The target is a bacterial enoyl-CoA hydratase.

Target sequence: METIDYEVRGQIGYLTLRRPERLNAISHEMLRELRQFFDDRHRDYPTRVIIVTGAGRGFCAGLDLKAGPEQGNWQPNVGPIQNSYTFQEDIAELVIKMRRCPQPIIAAVNGPATGGGLSIAIASDMRIGTENARFACSFLNLGLSGCDVGSSYHLPKLIGASWSADMIYSGRIVDSAEAKEIGLLNRIVPQEDLIATCTKIAEGWIARSSPMGLRLSKEVLNETVTGVSMENALKLENRNQILAGATADSTESRSAWAEKRDPVWRDH

Starting minibinder sequence: MKKIIVDRSEALAIIRAAMENAENEDEKDNISVAALLLVNKVASTGTALLYEDEDGIEFTDESLDKIIVDYFYGK

Predicted structure:
């Protein structure tokens, strides 16, 4: 792939946005590669957790202005408005693909995450940042609605409605300390420790959970944060627990406990 | 480099002229990143900072670095 790098080490996938000269702004090529990347994770059972970060000094500064929907070359076989609308759908669908990704996603926010880059960060399951992390919801500044690419969906769930309104209406830069205080970042770590910290968190999740149990957990959390009724959420949880309990890994977990050893997960 | 304070119309005119005069893709890349940051800055505060040397306002790696630092890390 030309705009992203992907490396699997053990059971952890490391996805790096690699357009550092453009602050990892999302080009047509990067959007295409990211959409394919998350689609390819659905049967990637050996990979248990994905860590996403940016190359160089930024996480992702948003949509590359040279790649805007007005450029007319995303879907060349339709008219201009249809091309723009399809582009809008496809970049917004990246958020859906990240939520449908079976692996939990940790965003390692190494620097600015703005616009569509903010959208990637907040669509992730967890965010670890450095002192250089910066966040902005910059869509309103472009003469557009301030609500785009999942911002109105995810931001309030992370930081509440009031801080979301402030970020969306102002377009202001939120630094790492404020981001931690309001709930946008889970932790702040030194730059040199960022990937190692995300790796240790992922290793902990992998060690304590069966592969299917972890995937089902993300699936249920995804449904409950979308506002399904409590009764429907509980029905889904009930079915998933019976399914998970019927796996060989569930038996292994109980055996490992009784034998005072670590479980050996086989995704069976 | 000398700091230049610009308003929205000045920033847009400078960006447009720079993009029209760009001679290679590296220059276009720098201008594109600067445009994103400057548009956001002037929309929120009314003004932005640009940098001028003896050849005028340029979007070199050095001046872009200053624009990035001013936008994300400046006070």
């Amino acid at each position: 792939m030309e705009t992203i790098d992907y490396e699997v080490r053990g059971q952890i996938g490391y996805l790096t946005l690699r357009r550092p000269e453009r602050l990892n702004a999302i080009s047509h090529e990067m959007l295409r590669e990211l959409r394919q990347f998350f689609d390819d994770r659905h049967r990637d059972y050996p990979t248990r957790v994905i860590i996403v970060t940016g190359a160089g000094r930024g996480f992702c500064a948003g949509l590359d202005l040279k790649a805007g929907p007005e450029q007319g070359n995303w879907q060349p076989n339709v008219g201009p408005i249809q091309n723009s609308y399809t582009f809008q759908e496809d970049i917004a669908e990246l958020v859906i693909k990240m939520r449908r990704c079976p692996q939990p996603i940790i965003a390692a926010v190494n620097g600015p995450a703005t616009g569509g880059g903010l959208s990637i960060a907040i669509a992730s399951d967890m965010r670890i940042g450095t002192e250089n992390a910066r966040f902005a919801c910059s869509f309103l500044n472009l003469g557009l609605s301030g609500c785009d690419v999942g911002s109105s969906y995810h931001l309030p769930k992370l930081i509440g409605a009031s801080w979301s309104a402030d970020m969306i209406y102002s377009g202001r830069i939120v630094d790492s300390a404020e981001a931690k205080e309001i709930g946008l970042l889970n932790r702040i770590v030194p730059q040199e420790d960022l990937i190692a910290t995300c790796t240790k968190i992922a290793e902990g999740w992998i060690a304590r959970s069966s592969p299917m149990g972890l995937r089902l957990s993300k699936e249920v959390l995804n449904e409950t944060v979308t506002g399904v009724s409590m009764e429907n959420a509980l029905k889904l949880e009930n079915r998933n627990q019976i399914l998970a309990g019927a796996t060989a890994d569930s038996t292994e977990s109980r055996s490992a406990w009784a034998e005072k050893r670590d479980p050996v997960w086989r995704d069976h | 480099m000398k700091k230049i304070i610009v308003d929205r119309s000045e920033a847009l005119a400078i960006i447009r002229a720079a993009m029209e005069n760009a001679e290679n893709e590296d220059e276009k890349d720098n201008i594109s990143v600067a445009a994103l940051l400057l548009v956001n800055k002037v929309a929120s505060t009314g003004t932005a900072l640009l940098y001028e040397d003896e050849d005028g306002i340029e979007f070199t790696d050095e001046s872009l670095d200053k624009i990035i630092v001013d936008y994300f890390y400046g006070k």

All structures and binding outcomes here are computed predictions, not measurements.

## Variant 1: D65→M

With D65→M, predicted binding suffers badly relative to the starting design, which serves as the template. In the binder's helix 3, D65 forms a salt bridge with target R57. Methionine has no charge to offer that arginine, and the variant cannot be placed reliably on the target, suggesting that the pairing helps anchor the helix.

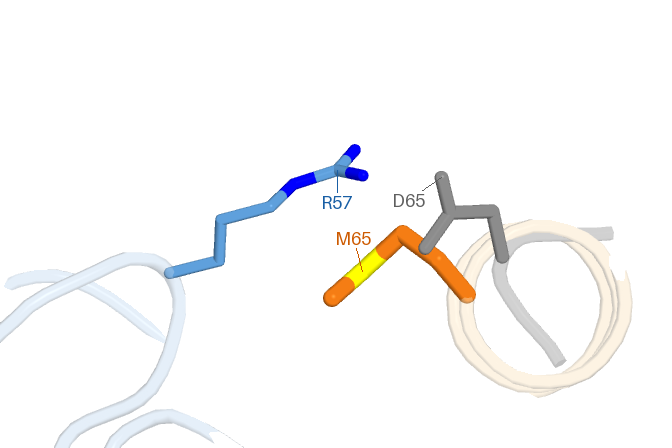
D65→M beside target R57, with the old side chain gray, the new one orange and the target's residues blue. These views use one predicted model apiece and draw its polar contacts as dashes; the text counts only contacts that most of the models share.

## Variant 2: S32→G

For S32→G, the predicted result is roughly parity with the template. S32, in helix 2, only grazes target R22, L65 and K66, and glycine stays marginally in touch with R22 and L65. In this template the serine appears to have little to lose. The substitution is not kept.

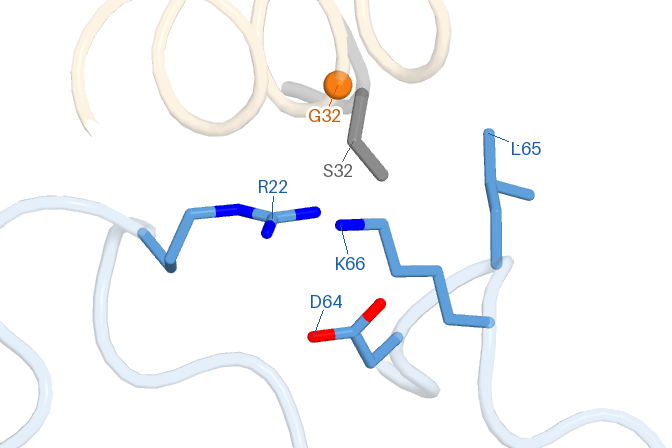
S32→G with target R22, D64, L65 and K66.

## Variant 3: V33→I and Y71→L

The binder is modified through V33→I and Y71→L, and its predicted affinity falls. V33 in helix 2 rests against target R22 and L23, while Y71 in helix 3 lies against target I173. The variant has no dependable binding arrangement. Isoleucine may crowd its site, or leucine may poorly replace the aromatic ring, but the effects cannot be separated.

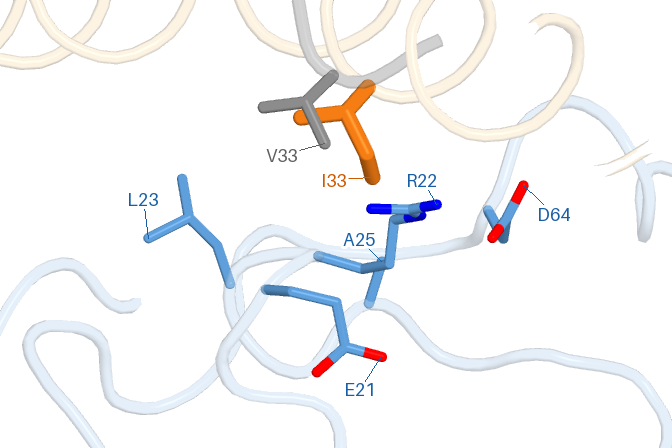
V33→I with target E21, R22, L23, A25 and D64.

## Variant 4: N30→V

The predicted effect of N30→V is favorable for binding. N30 in helix 2 has no consistent target partner, and valine only brushes target R22. Nearby, however, binder K28 now leans on target K66 and binder S32 hydrogen-bonds to the backbone of target L65, although binder D29 approaches the like-charged target D64. The gain may come from a reseating of the helix. This variant becomes the template.

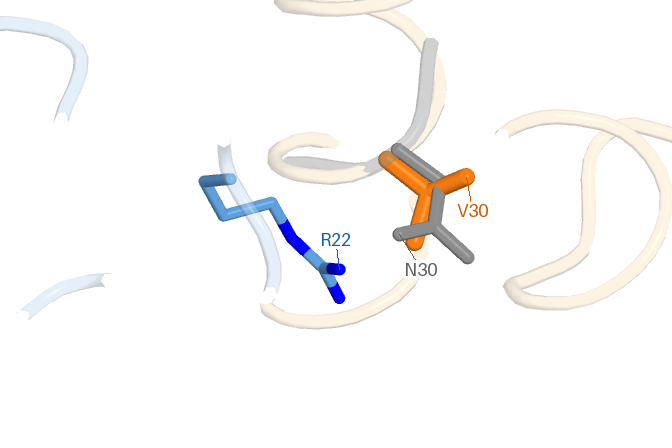
N30→V beside target R22, with the old binder laid onto the new pose.

## Variant 5: R16→L

Set against the template, the R16→L variant is predicted to bind more weakly. Neither side chain at this helix 1 position keeps contact with the target. Binder S32 loses its hydrogen bonds to the backbone of target L65 and K66, while binder N40 gains contact with target N141. The cost seems indirect, and the contacts do not show how it arises.

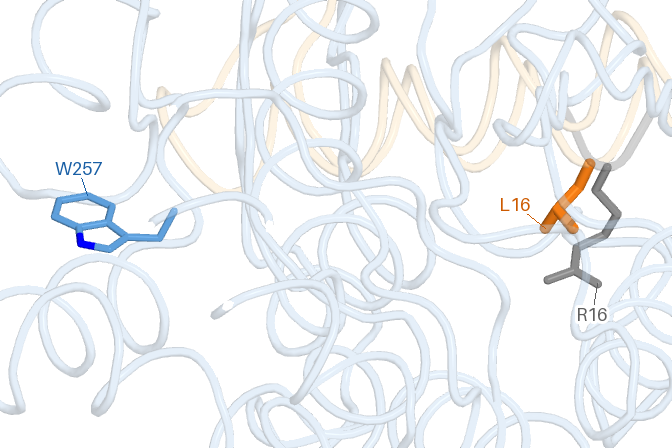
R16→L with target W257.

## Variant 6: A13→I and A43→Q

What A13→I and A43→Q do to predicted binding is reduce it. Position 13 in helix 1 has no lasting target contact before or after. In helix 2, Q43 preserves alanine's contact with target N141 and adds a hydrogen bond to its backbone, and binder N40 also settles against N141. These added contacts do not explain the loss, and neither substitution can be blamed alone.

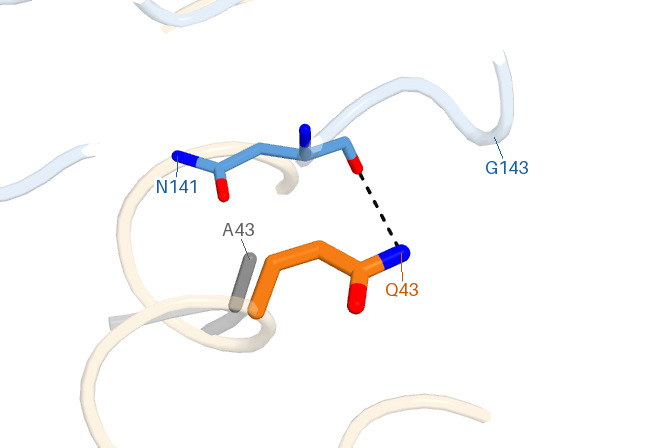
A43→Q with target N141 and G143.

## Variant 7: S32→G

With S32→G made in the template carrying V30, predicted binding suffers. Here serine hydrogen-bonds to target D64 and to the backbone of L65 and K66, and sits against K66. Glycine merely skims this loop, and binder N40 loses its hydrogen bond to target N141. A substitution that is neutral in variant 2 now has a cost, probably because the hydroxyl has acquired partners.

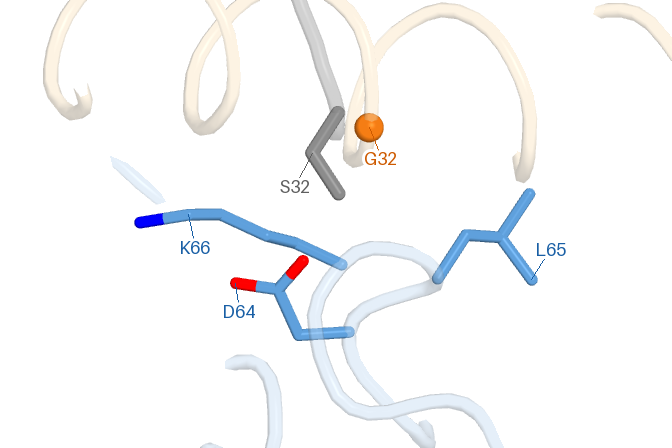
S32→G with target D64, L65 and K66.

## Variant 8: S44→Q

For S44→Q, the result is a predicted gain in binding over the template. S44 in helix 2 makes no sustained target contact. Glutamine hydrogen-bonds to target N141 and the backbone of S170, presumably because its longer side chain carries a polar group across the gap. Although binder F72 loses contact with target I173, the balance is favorable, and Q44 is carried forward.

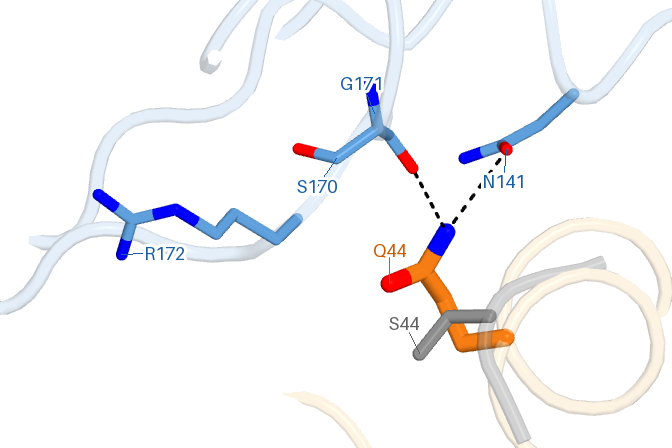
S44→Q with target N141, S170, G171 and R172.

## Variant 9: A43→G and Q44→K

When the binder takes on A43→G and Q44→K, its modelled affinity falls. Glycine gives up most of alanine's contact with target N141. Lysine lies loosely by target N141 and S170 through I173, without glutamine's hydrogen bonds, and binder L37 loses contact with target L23. Both the missing amide and glycine's tendency to loosen a helix could contribute.

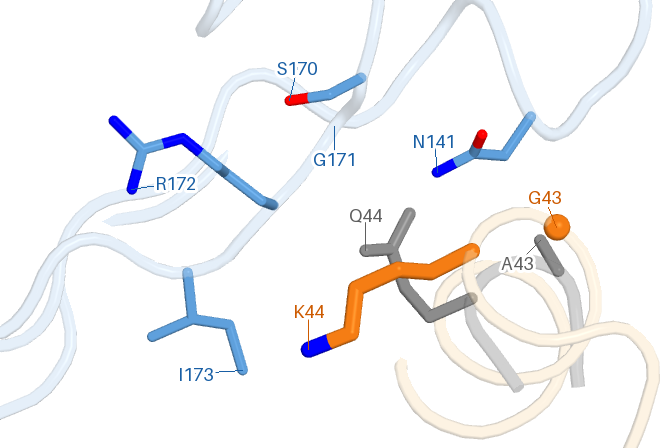
Q44→K and A43→G with target N141, S170, G171, R172 and I173.

## Variant 10: Y73→L

The computed effect of Y73→L is strongly unfavorable for binding. Y73 in helix 3 nestles against target P112, N132 and R134 and hydrogen-bonds to the N132 backbone. With leucine, no convincing complex emerges. Hydrophobicity alone seems insufficient here, since leucine supplies neither the broad ring nor the hydroxyl.

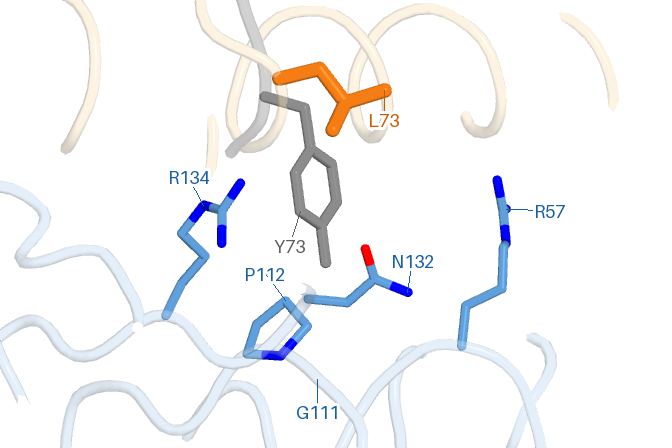
Y73→L with target R57, G111, P112, N132 and R134.

## Variant 11: L64→D

Compared with the template, the L64→D variant is expected to bind far more weakly. L64 in helix 3 has only glancing contact with target E21 and R22, yet the variant's placement becomes uncertain. Such faint contacts hardly explain so large a loss. Aspartate might repel target E21, or disturb the binder's own hydrophobic packing.

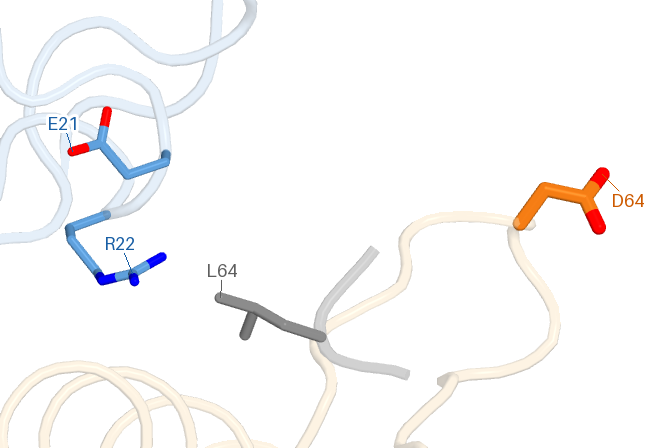
L64→D beside target E21 and R22, with the variant laid onto the earlier design's pose.

## Variant 12: E25→K and D29→S

Together, E25→K and D29→S reduce predicted binding. In helix 2, E25 forms a salt bridge with target K66, and D29 pairs with target R19 and K66. K25 scarcely reaches K66, while S29 keeps contact with target R22 and adds a hydrogen bond to it. Binder L36 also parts from target L142. These basic loops probably prefer acidic partners, though each substitution's share is unknown.

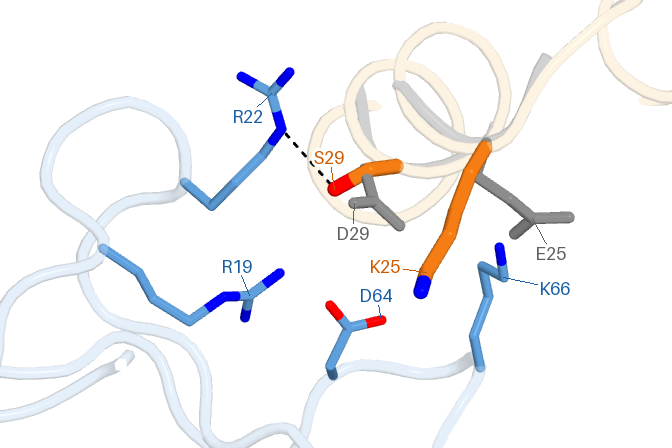
D29→S and E25→K with target R19, R22, D64 and K66, the old binder laid onto the new pose.

## Variant 13: S32→G

With S32→G made in the template carrying V30 and Q44, modelled binding suffers. Serine's hydrogen bonds to target D64 and the K66 backbone disappear, as does its packing against K66, leaving a faint touch on target L65. As in variant 7, serine seems to matter once it is positioned to bond with this loop.

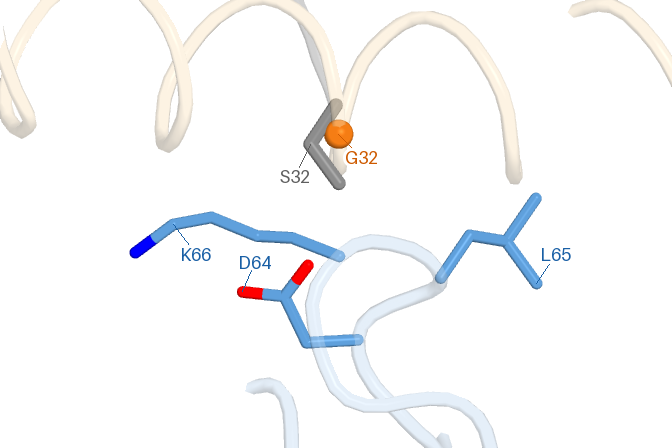
S32→G beside target D64, L65 and K66.

## Variant 14: V39→I and V69→D

For V39→I with V69→D, the computed result is a gain in binding. In helix 2, I39 remains at the fringe of target N141 and L142 and just reaches L65. In helix 3, D69 turns a marginal contact with target R57 into a salt bridge. That charge pairing is the clearest change in the contacts, but neither substitution is tested alone. Both enter the template.

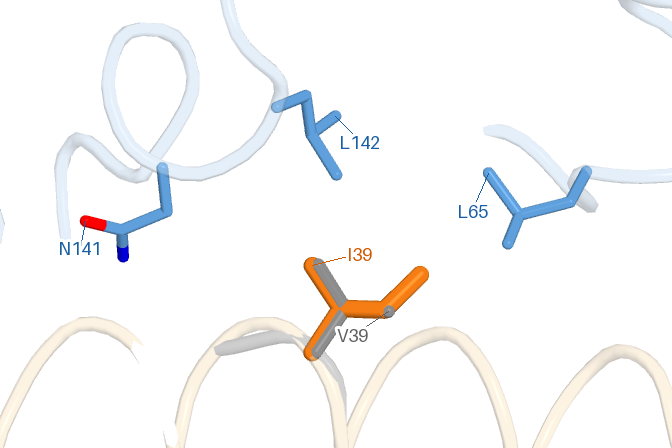
V39→I with target L65, N141 and L142.

## Variant 15: D29→E and L36→N

The binder is altered through D29→E and L36→N, both in helix 2, and its predicted affinity falls. Glutamate keeps the salt bridge to target R19 but trades K66 for R22. Asparagine still meets target L65, but replaces leucine's packing against target A61 with a backbone hydrogen bond. The shifted charge, a polar group on a nonpolar patch, or both may be responsible.

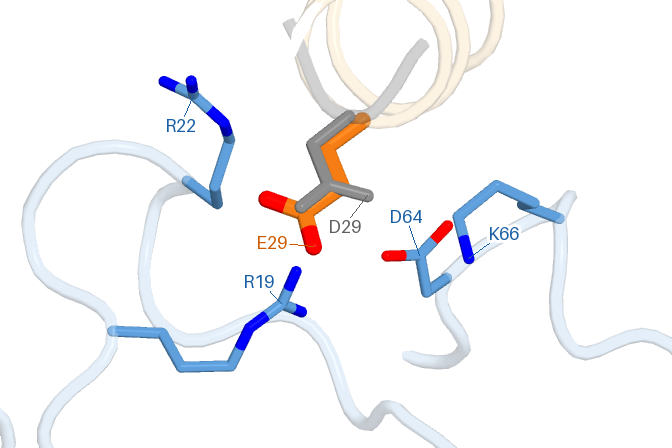
D29→E with target R19, R22, D64 and K66.

## Variant 16: I68→A

The modelled effect of I68→A is favorable for binding. I68 in helix 3 presses against target L23 and R57, which alanine hardly reaches. Binder L37 also loses its packing with target L23, and binder F72 with target R134. The contacts do not explain the gain; perhaps a small, helix-favoring residue lets its neighbors sit more comfortably. A68 joins the template.

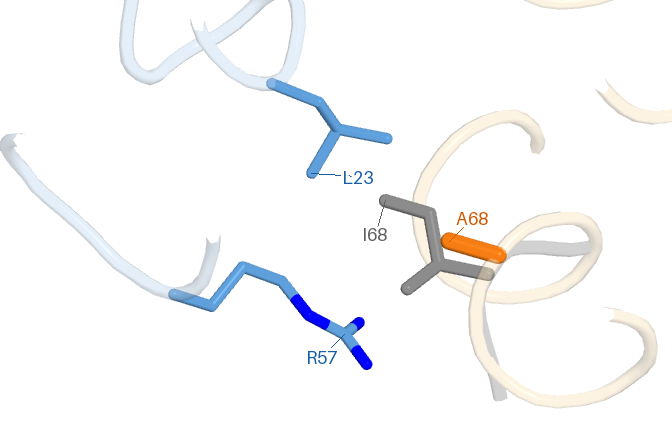
I68→A with target L23 and R57.

## Variant 17: Q44→R

Against the template, the Q44→R variant is predicted to bind more weakly. Q44 hydrogen-bonds to target N141 and the backbone of S170 and G171, whereas arginine lies against target R172, itself positively charged. Binder L36 gains contact with target G62, but binder N40 loses its packing with N141. Alongside serine and lysine, this result suggests that the site prefers a long, neutral amide.

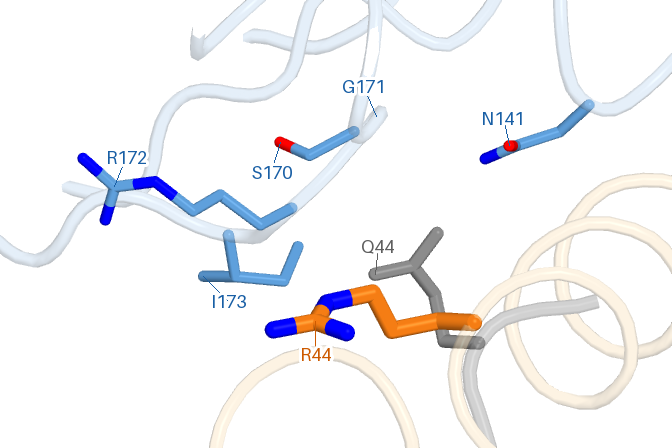
Q44→R with target N141, S170, G171, R172 and I173.

## The resulting design

The best design is variant 16, which carries N30→V, V39→I, S44→Q, I68→A and V69→D. It is predicted to bind far better than the starting design, with a confidently modelled interface.

Final sequence: MKKIIVDRSEALAIIRAAMENAENEDEKDVISVAALLLINKVAQTGTALLYEDEDGIEFTDESLDKIADDYFYGK

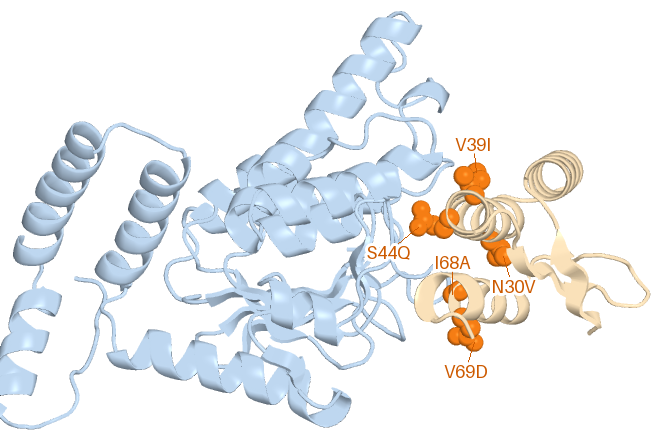
The whole final complex, with the target pale blue, the binder pale orange and the side chains that differ from the start as orange spheres.

Along the binder's helix 2, the predictions favor acidic residues at 25 and 29, facing target K66 and R19, with valine at 30 beside target R22 and serine at 32 bonding to the target's D64–K66 loop. Nonpolar V33, L36 and I39 cover target R22, A61, L65 and L142, and A43 meets target N141, although these positions, like 25 and 29, are varied only in pairs. Position 44 does best with glutamine, which reaches target N141 and the S170–G171 backbone.

Along helix 3, they favor aspartate at 65, and probably at 69, opposite target R57, together with leucine at 64 and a small side chain at 68. Aromatic Y71, F72 and Y73 cover the target surface around I173, P112, T114 and R134, with the firmest evidence for Y73.

The predictions weigh most heavily against methionine at 65, leucine at 73 and aspartate at 64. They also disfavor a positive charge at 44, glycine in place of a hydrogen-bonded S32, and leucine at 16, even though that position has no consistent contact with the target.